User: The target is a DUF3037 domain-containing protein from Gammaproteobacteria, possibly just one domain of it: MKTIYQYAIVRFLPFAETGEFANVGIVLCAPDVGVFAFQLIPTPSERVQLFFPRLNNDLLPNTLKLLTDELNRIQQLAEQHSSTQLFATFQELIRPREQLIRYSGQRSVLSAAKPAELLAQLIKQLVQL

The starting design is a 63-residue minibinder: QTFEELKDVLKKYIGKRLEAYIFIKKNDGKITDEEKLLALQVAGGDYEGAQEVFEELEAEYNQ

A model of the two together, with the target as the first chain:
């Protein structure tokens, strides 16, 4: 059975003036089946350290820890939301903001994969570890 | 249903993500999964994904 997923790439952008970022995860939502799921890269990350060589080594791990707490809360609430409420929550999550964590634009895909399988595919394709 | 009707719906929901989602839910069973996907791609600004689906639907309508 195929389901429509919404997803976005999680981006780490520590220096706003440069606009440079590293992809650090995926968030996804299948509101019709009440699913919110996410996966973030493990830390420390050699690729992020090489791309931002003067960055404080604790910044990425601390940032992703706080984000994990936020994303876990959304995941726990997803079963309590109607499909429309979950879709709206996802749109608010990925809304453009001036922050260390930013998101790609929304992307949509029709897939028969289970949420964990799709996450693994998207991480491999879009988030280099 | 004609392909021109689909295009009119897509134009209506450009930039209106939640409204597009509500529309596709109200029309469940009346539109295909590919038409729902296209509507969400267009409303959400996923134009690269939308182009591929649009071309497939156009070809199907013309057969």
């Amino acid at each position: 059975m195929k389901t429509i997923y919404q997803y976005a790439i999680v981006r780490f952008l520590p220096f706003a003036e440069t606009g440079e970022f590293a992809n650090v995860g995926i968030v996804l939502c299948a509101p019709d089946v009440g699913v919110f799921a996410f996966q973030l890269i493990p830390t420390p990350s050699e690729r992020v350290q090489l791309f931002f060589p003067r960055l404080n080594n604790d910044l990425l791990p601390n940032t992703l820890k706080l984000l994990t707490d936020e994303l876990n809360r959304i995941q726990q609430l997803a079963e309590q939301h109607s499909s429309t409420q979950l879709f709206a929550t996802f749109q608010e999550l990925i809304r453009p903001r001036e922050q260390l964590i930013r998101y790609s634009g929304q992307r949509s895909v029709l897939s028969a994969a289970k949420p964990a399988e799709l996450l693994a595919q998207l991480i491999k394709q879009l988030v280099q570890l | 249903q004609t392909f021109e009707e689909l295009k009119d719906v897509l134009k209506k929901y450009i930039g209106k993500r939640l409204e597009a989602y509500i529309f596709i839910k109200k029309n469940d069973g009346k539109i295909t999964d590919e038409e729902k996907l296209l509507a969400l791609q267009v409303a959400g600004g996923d134009y690269e994904g939308a182009q591929e689906v649009f071309e497939e639907l156009e070809a199907e309508y013309n057969q």

Where does it sit?

Advisor: All structures and effects on binding here are computed estimates, not measurements. The binder's second helix lies against target Ser83, Thr84, Phe87 and Gln91, all helical, and reaches Pro31 and Asp32 in a target loop. Its third helix and the following loop meet target Ile4 and the stretch from Gln106 to Leu110, which is mostly strand.

User: In the second helix, binder Tyr21 rests against target Pro31, Ser83, Thr84 and Phe87 and hydrogen-bonds to Asp32 and Ser83, while binder Ile22 touches target Thr84. Suppose someone swapped in histidine in place of each. Would that be an upgrade for binding?

Advisor: No, a large predicted downgrade. His21 keeps only target Thr84 and Phe87, and His22 hardly reaches Thr84. Binder Leu18 gains contact with target Ala88, but binder Lys25 loses its hydrogen bond to target Ser83. The smaller, more polar ring at 21 may fill the site poorly, though either mutation could be responsible.

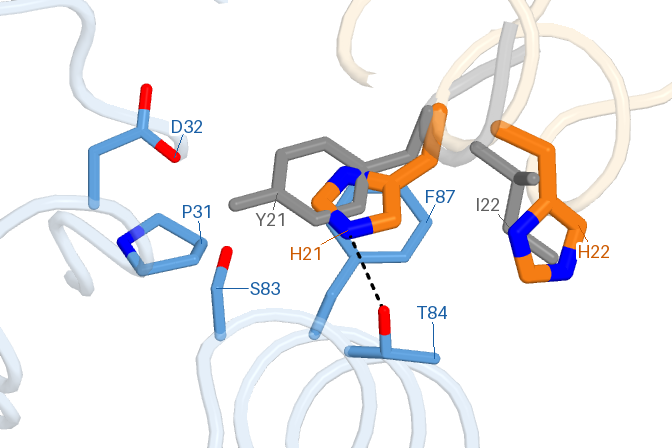
Histidines in place of binder Tyr21 and Ile22, with old side chains gray, new ones orange, and target Pro31, Asp32, Ser83, Thr84 and Phe87 blue. Here and below, any dashes link polar atoms that lie close in one sampled model; a bond that most other predictions lack is treated as absent in the text.

User: Binder Arg17 touches target Phe87 and Gln91, hydrogen-bonding to the latter. Binder Leu40, in the third helix, touches target Ile4 and Phe87 and has a backbone hydrogen bond to Gln106. Do leucine in place of Arg17 and glutamate in place of Leu40 leave the target bound more firmly?

Advisor: No, far less firmly, by prediction. The variant has no reliable placement, so contacts cannot explain it. A charge between hydrophobic target residues is one plausible cost.

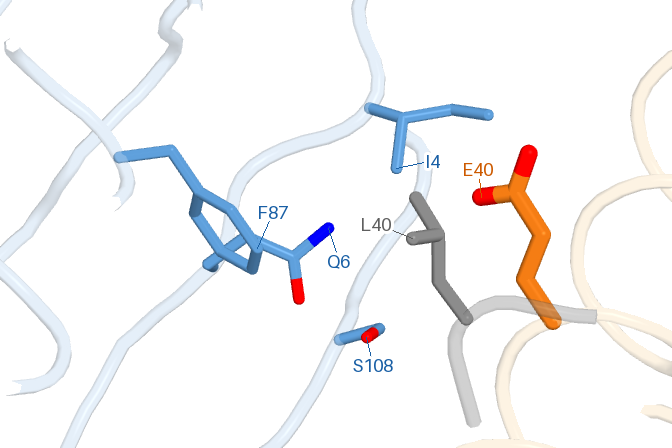
Glutamate in place of binder Leu40, near target Ile4, Gln6, Phe87 and Ser108.

User: Is the variant with glutamine in place of binder Tyr21, the ring against target Pro31 and Phe87, predicted to bind more strongly?

Advisor: No, it is predicted to bind much more weakly, and its pose is uncertain. This step isolates position 21 and suggests that a flexible polar chain cannot replace a broad aromatic surface.

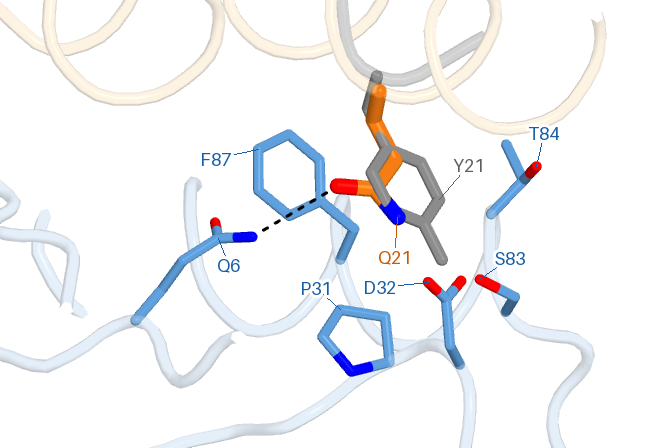
Glutamine in place of binder Tyr21, with target Pro31, Asp32, Ser83, Thr84 and Phe87.

User: Binder Lys25 forms a salt bridge with target Asp32 and a hydrogen bond to Ser83, both also partners of binder Tyr21. Would serine in place of Tyr21 plus alanine in place of Lys25 be an upgrade?

Advisor: No, a steep computed downgrade, with no dependable pose. Both side chains are probably too short to reach the old partners, but their effects cannot be separated.

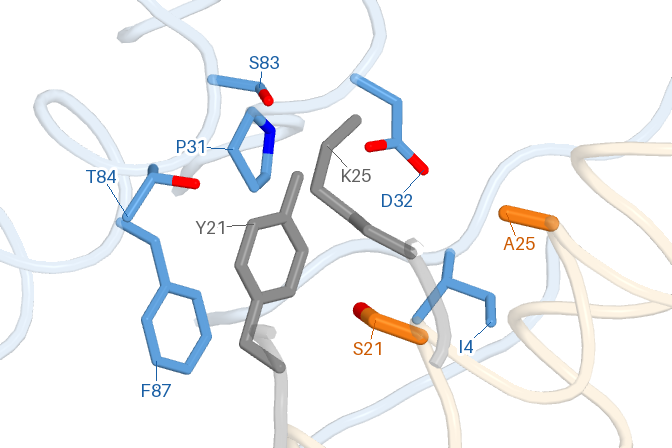
Serine and alanine in place of binder Tyr21 and Lys25, laid onto the earlier pose beside target Pro31, Asp32, Ser83 and Phe87.

User: Binder Leu18, in the second helix, only grazes target Thr84, Phe87 and Ala88. I'm curious whether phenylalanine in its place holds the target more firmly.

Advisor: No, the modelled hold is far less firm. No trustworthy pose shows why, though a rigid ring may be too bulky here.

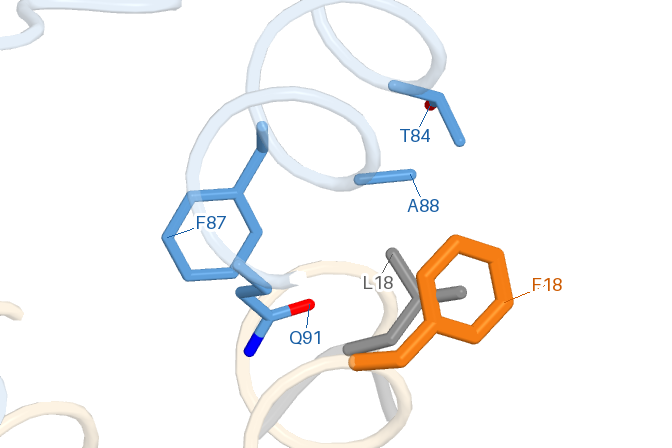
Phenylalanine in place of binder Leu18, near target Thr84, Phe87, Ala88 and Gln91.

User: Is aspartate in place of binder Arg17, which lies against target Phe87 and Gln91, predicted to strengthen binding?

Advisor: No, predicted binding is much weaker, and the placement is unresolved. A short, charged side chain may be a poor neighbor for the target's aromatic ring. The start remains the best design so far.

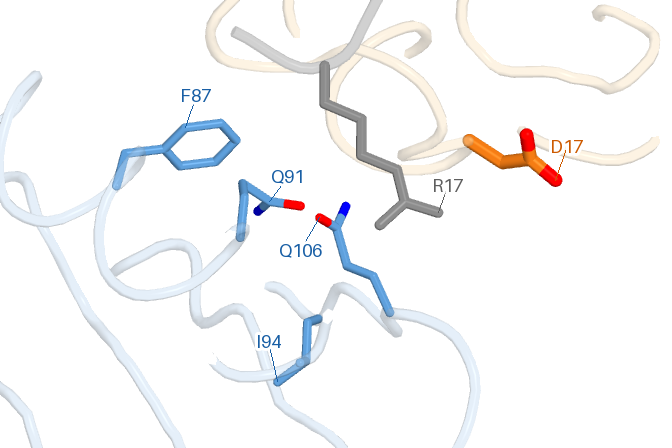
Aspartate in place of binder Arg17, laid onto the earlier pose near target Phe87, Gln91, Ile94 and Gln106.

User: In the binder's third helix, Glu34 brushes target Leu110 and Ala39 has no lasting target contact. Suppose someone put tryptophan in place of Glu34 and isoleucine in place of Ala39. An upgrade?

Advisor: Yes, a predicted upgrade, and both mutations carry forward. Trp34 settles against target Leu110, while Ile39 still lacks a steady partner on the target. The gain could come from the added hydrophobic contact or from packing within the binder, and this step cannot distinguish them.

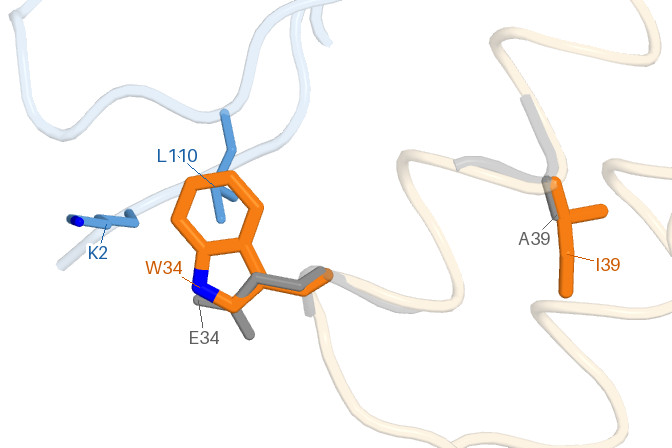
Tryptophan and isoleucine in place of binder Glu34 and Ala39, with target Lys2 and Leu110.

User: On that design, does proline in place of binder Arg17, with its contacts to target Phe87 and Gln91, leave the target bound more firmly?

Advisor: Yes, more firmly in the prediction, so Pro17 joins the best design so far. It touches both target residues without the hydrogen bond to Gln91. Its compact, uncharged ring may suit Phe87, and proline is often accommodated near the beginning of a helix, where it can stiffen the backbone.

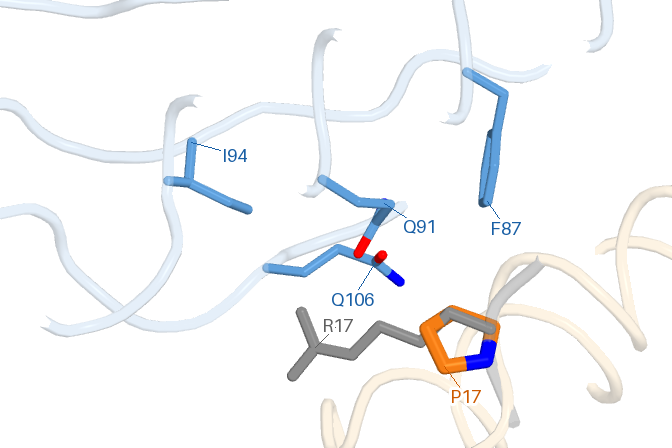
Proline in place of binder Arg17, near target Phe87, Gln91, Ile94 and Gln106.

User: Binder Asp33, in the third helix, touches target Leu110, while binder Gln51, in the fourth, has no consistent contact. Is a variant with glutamate in place of Asp33 and lysine in place of Gln51 predicted to bind more strongly?

Advisor: No, the prediction is comparable, and neither is kept. Glu33 still meets target Leu110 and Lys51 gains no partner, which probably explains the similar result.

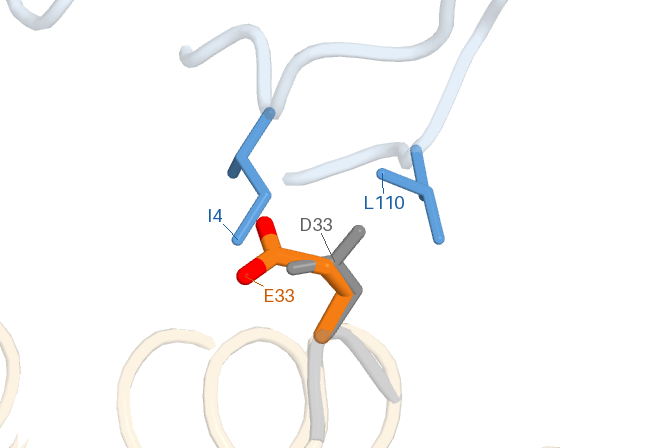
Glutamate in place of binder Asp33, with target Ile4 and Leu110.

User: Binder Gln41, in the third helix, hydrogen-bonds to the backbone of target Ser108. Would asparagine in its place be an upgrade?

Advisor: No, a large modelled downgrade. Asn41 keeps that bond and presses against Ser108, but binder Asp46 loses its own bond to the same backbone. Target Ile4 now meets binder Lys36 instead of Leu37. The shorter amide may preserve its bond only by shifting the helix.

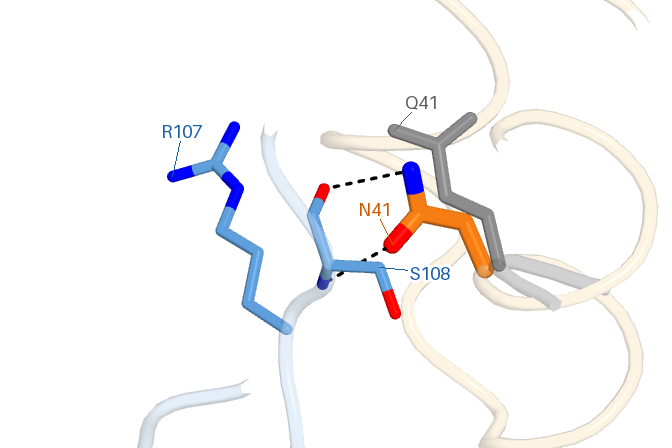
Asparagine in place of binder Gln41, beside target Arg107 and Ser108.

User: Binder Trp34 lies on target Leu110. I'm curious whether restoring glutamate in its place gives a firmer hold than the best design so far.

Advisor: No, the expected hold is about as firm, and Trp34 stays. Glu34 makes no stable target contact, so the tryptophan's packing seems dispensable here. That hints that binder Ile39 mattered in the earlier pair, although Pro17 is now present too.

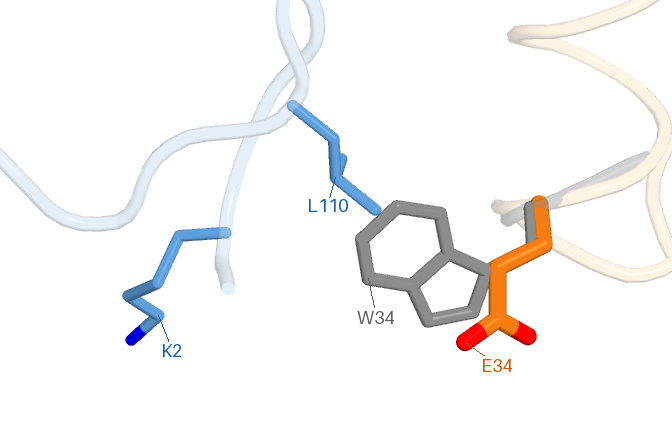
Glutamate in place of binder Trp34, with target Lys2 and Leu110.

User: In the third helix, binder Leu37 covers target Ile4, Ser108 and Val109, and binder Leu40 meets target Ile4 and Phe87. Are arginine in place of Leu37 and methionine in place of Leu40 predicted to strengthen binding?

Advisor: No, computed binding is much weaker. Arg37 touches target Ser108 and Val109 and bonds to the Ser108 backbone. Met40 touches target Gln6 and Phe87 and keeps the backbone bond to Gln106. Both leave target Ile4, which binder Lys36 picks up, and binder Tyr21 adds packing against target Asp32. Binder Gln41 and Asp46 both lose their bonds to target Ser108, so arginine may be displacing them.

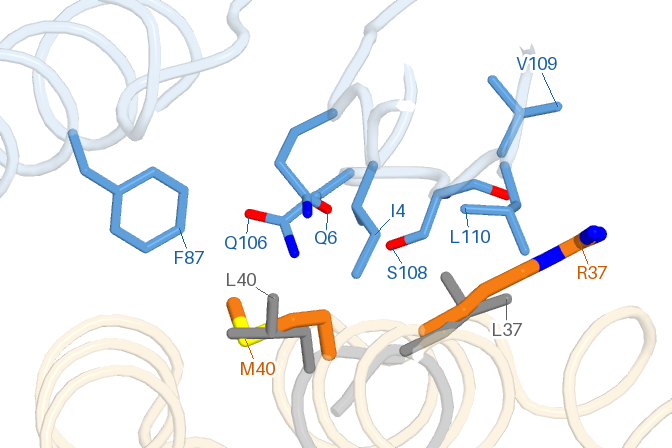
Arginine and methionine in place of binder Leu37 and Leu40, near target Ile4, Gln6, Phe87, Ser108 and Val109.

User: In the best design so far, binder Leu18 rests on target Ala88. Suppose glutamate took its place. Would that be an upgrade?

Advisor: No, more of a wash by prediction, so Leu18 stays. Glu18 touches target Phe87 and Ala88. Unlike the bulky phenylalanine, its flexible chain may fit while turning its charge toward water.

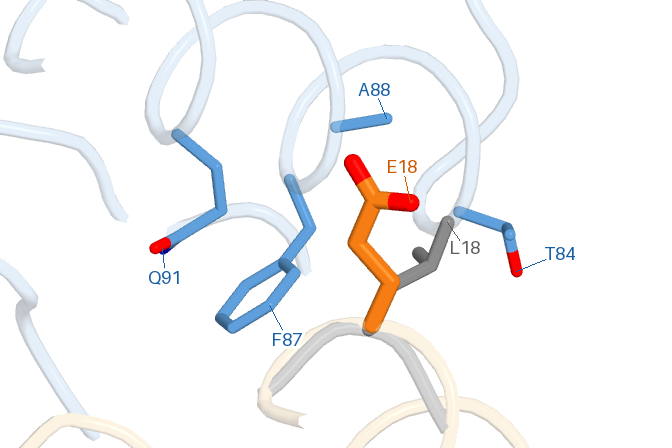
Glutamate in place of binder Leu18, near target Thr84, Phe87, Ala88 and Gln91.

User: Binder Lys25 still has its salt bridge with target Asp32. Does phenylalanine in place of Lys25 leave the target bound more firmly?

Advisor: No, far less firmly, as modelled. Phe25 merely skims target Ser83. The likely cost is losing the salt bridge with no polar contact to replace it.

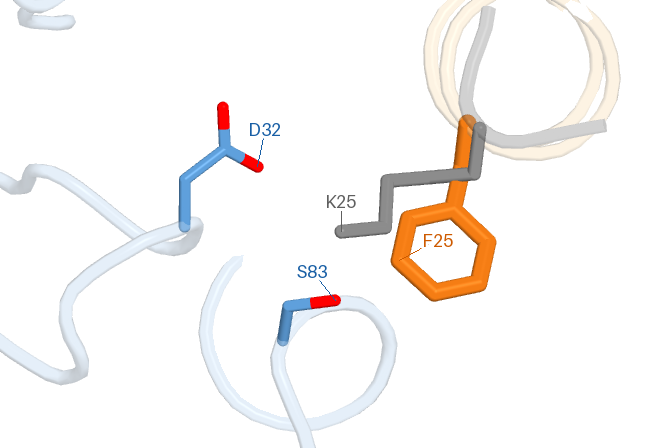
Phenylalanine in place of binder Lys25, beside target Asp32 and Ser83.

User: Binder Asp46, in a loop, touches target Arg107 and bonds to the Ser108 backbone, while binder Tyr21 sits against target Pro31 and Phe87. Is leucine in place of Tyr21 with glutamine in place of Asp46 predicted to bind more strongly?

Advisor: No, it is predicted to bind far more weakly. The binder adopts a different pose, with Leu21 on target Asp58, Leu59 and Asn62, and Gln46 on target Ala16. Altering both parts of the interface together may leave too little to favor the original site.

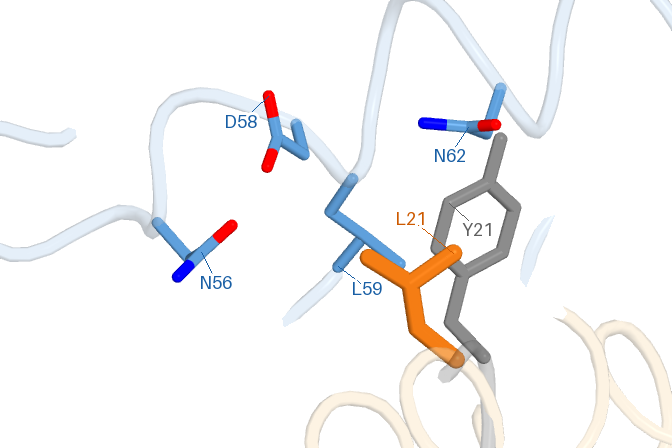
Leucine in place of binder Tyr21, with the old binder laid onto the new pose near target Asn56, Asp58, Leu59 and Asn62.

User: Binder Tyr21 and Leu40 both lean on target Phe87. Would aspartate in place of Tyr21 and asparagine in place of Leu40 be an upgrade?

Advisor: No, a severe predicted downgrade. There is no credible pose to inspect, but two short polar residues presumably cover this hydrophobic patch poorly.

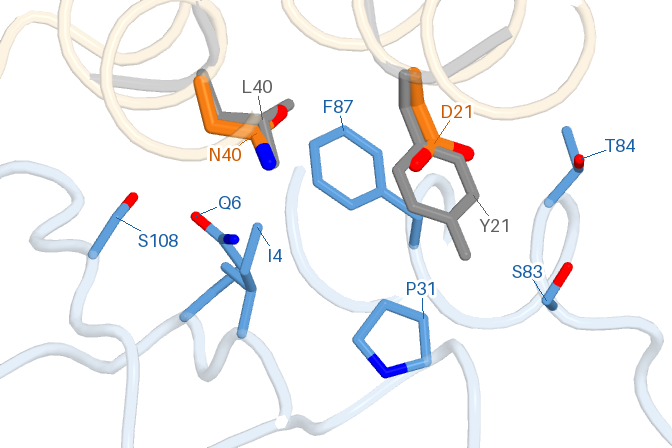
Aspartate and asparagine in place of binder Tyr21 and Leu40, laid onto the earlier pose near target Ile4, Pro31, Thr84 and Phe87.

User: Binder Lys25 pairs with target Asp32, and binder Leu40 contacts target Ile4, Phe87 and Gln106. Do glutamine in place of Lys25 and methionine in place of Leu40 give a firmer hold?

Advisor: No, the computed hold is about as firm, and neither is kept. Gln25 hydrogen-bonds to target Ser83 and Thr84, and Met40 touches target Gln6 and Phe87. Binder Tyr21 gains packing on target Asp32 and a bond to its backbone. These contacts may offset the lost salt bridge. Methionine's tolerance here also points toward Arg37 as the earlier problem.

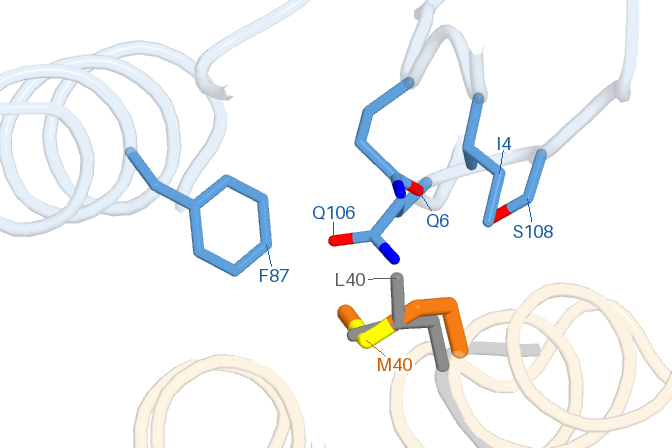
Methionine in place of binder Leu40, near target Ile4, Gln6, Phe87, Gln106 and Ser108.

User: Binder Tyr21 touches target Pro31, Ser83, Thr84 and Phe87 and hydrogen-bonds to Asp32. Is phenylalanine in its place predicted to bind more strongly?

Advisor: No, predicted binding is comparable, so Tyr21 stays. Phe21 keeps the same packing without the hydrogen bond, suggesting that the ring matters more than the hydroxyl.

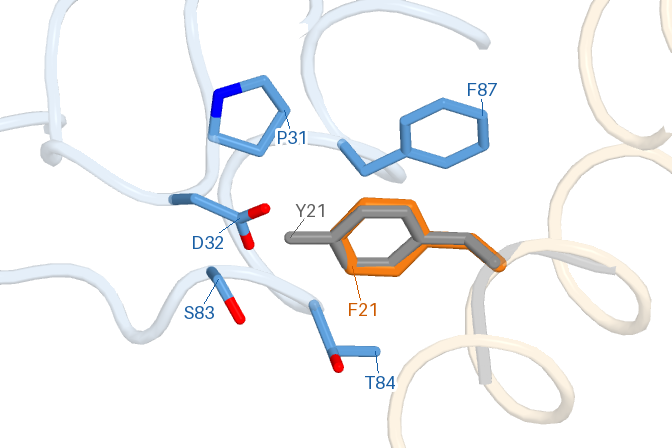
Phenylalanine in place of binder Tyr21, with target Pro31, Asp32, Ser83, Thr84 and Phe87.

User: Which design comes out best overall?

Advisor: The one with proline in place of Arg17, tryptophan in place of Glu34 and isoleucine in place of Ala39. It is predicted to bind far better than the start, with a confidently modelled interface: QTFEELKDVLKKYIGKPLEAYIFIKKNDGKITDWEKLLILQVAGGDYEGAQEVFEELEAEYNQ

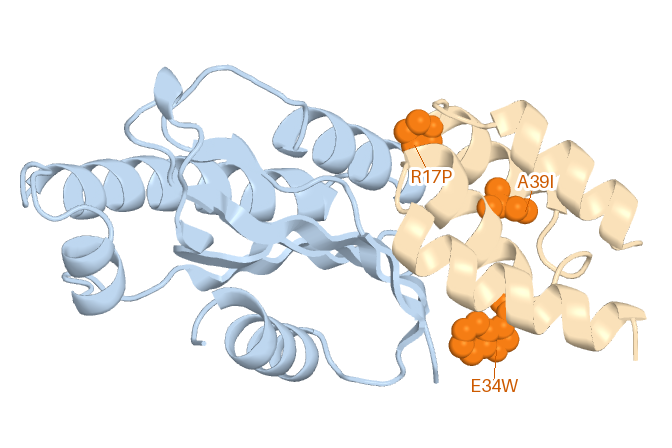
The whole final complex, with the target pale blue, the binder pale orange and the side chains that differ from the start as orange spheres.

User: What does this target want from a binder?

Advisor: The predictions favor nonpolar cover around target Phe87. That means tyrosine or phenylalanine at binder position 21, leucine or perhaps methionine at 40, and proline over arginine at 17. Binder position 25 suits a long polar side chain that reaches target Asp32 or Ser83 and Thr84. Along the target's strands, they favor binder Leu37 for packing, with Gln41 and Asp46 bonding to the backbone of target Ser108. Binder Trp34 and Ile39 help as a pair, though the tryptophan seems optional.

The predictions disfavor small or polar replacements for the binder's ring at 21, aspartate at 17, phenylalanine at 18 or 25, and a shorter amide at 41. Arginine at 37 and charged or polar residues at 40 also look worth avoiding, though that evidence comes only from paired mutations.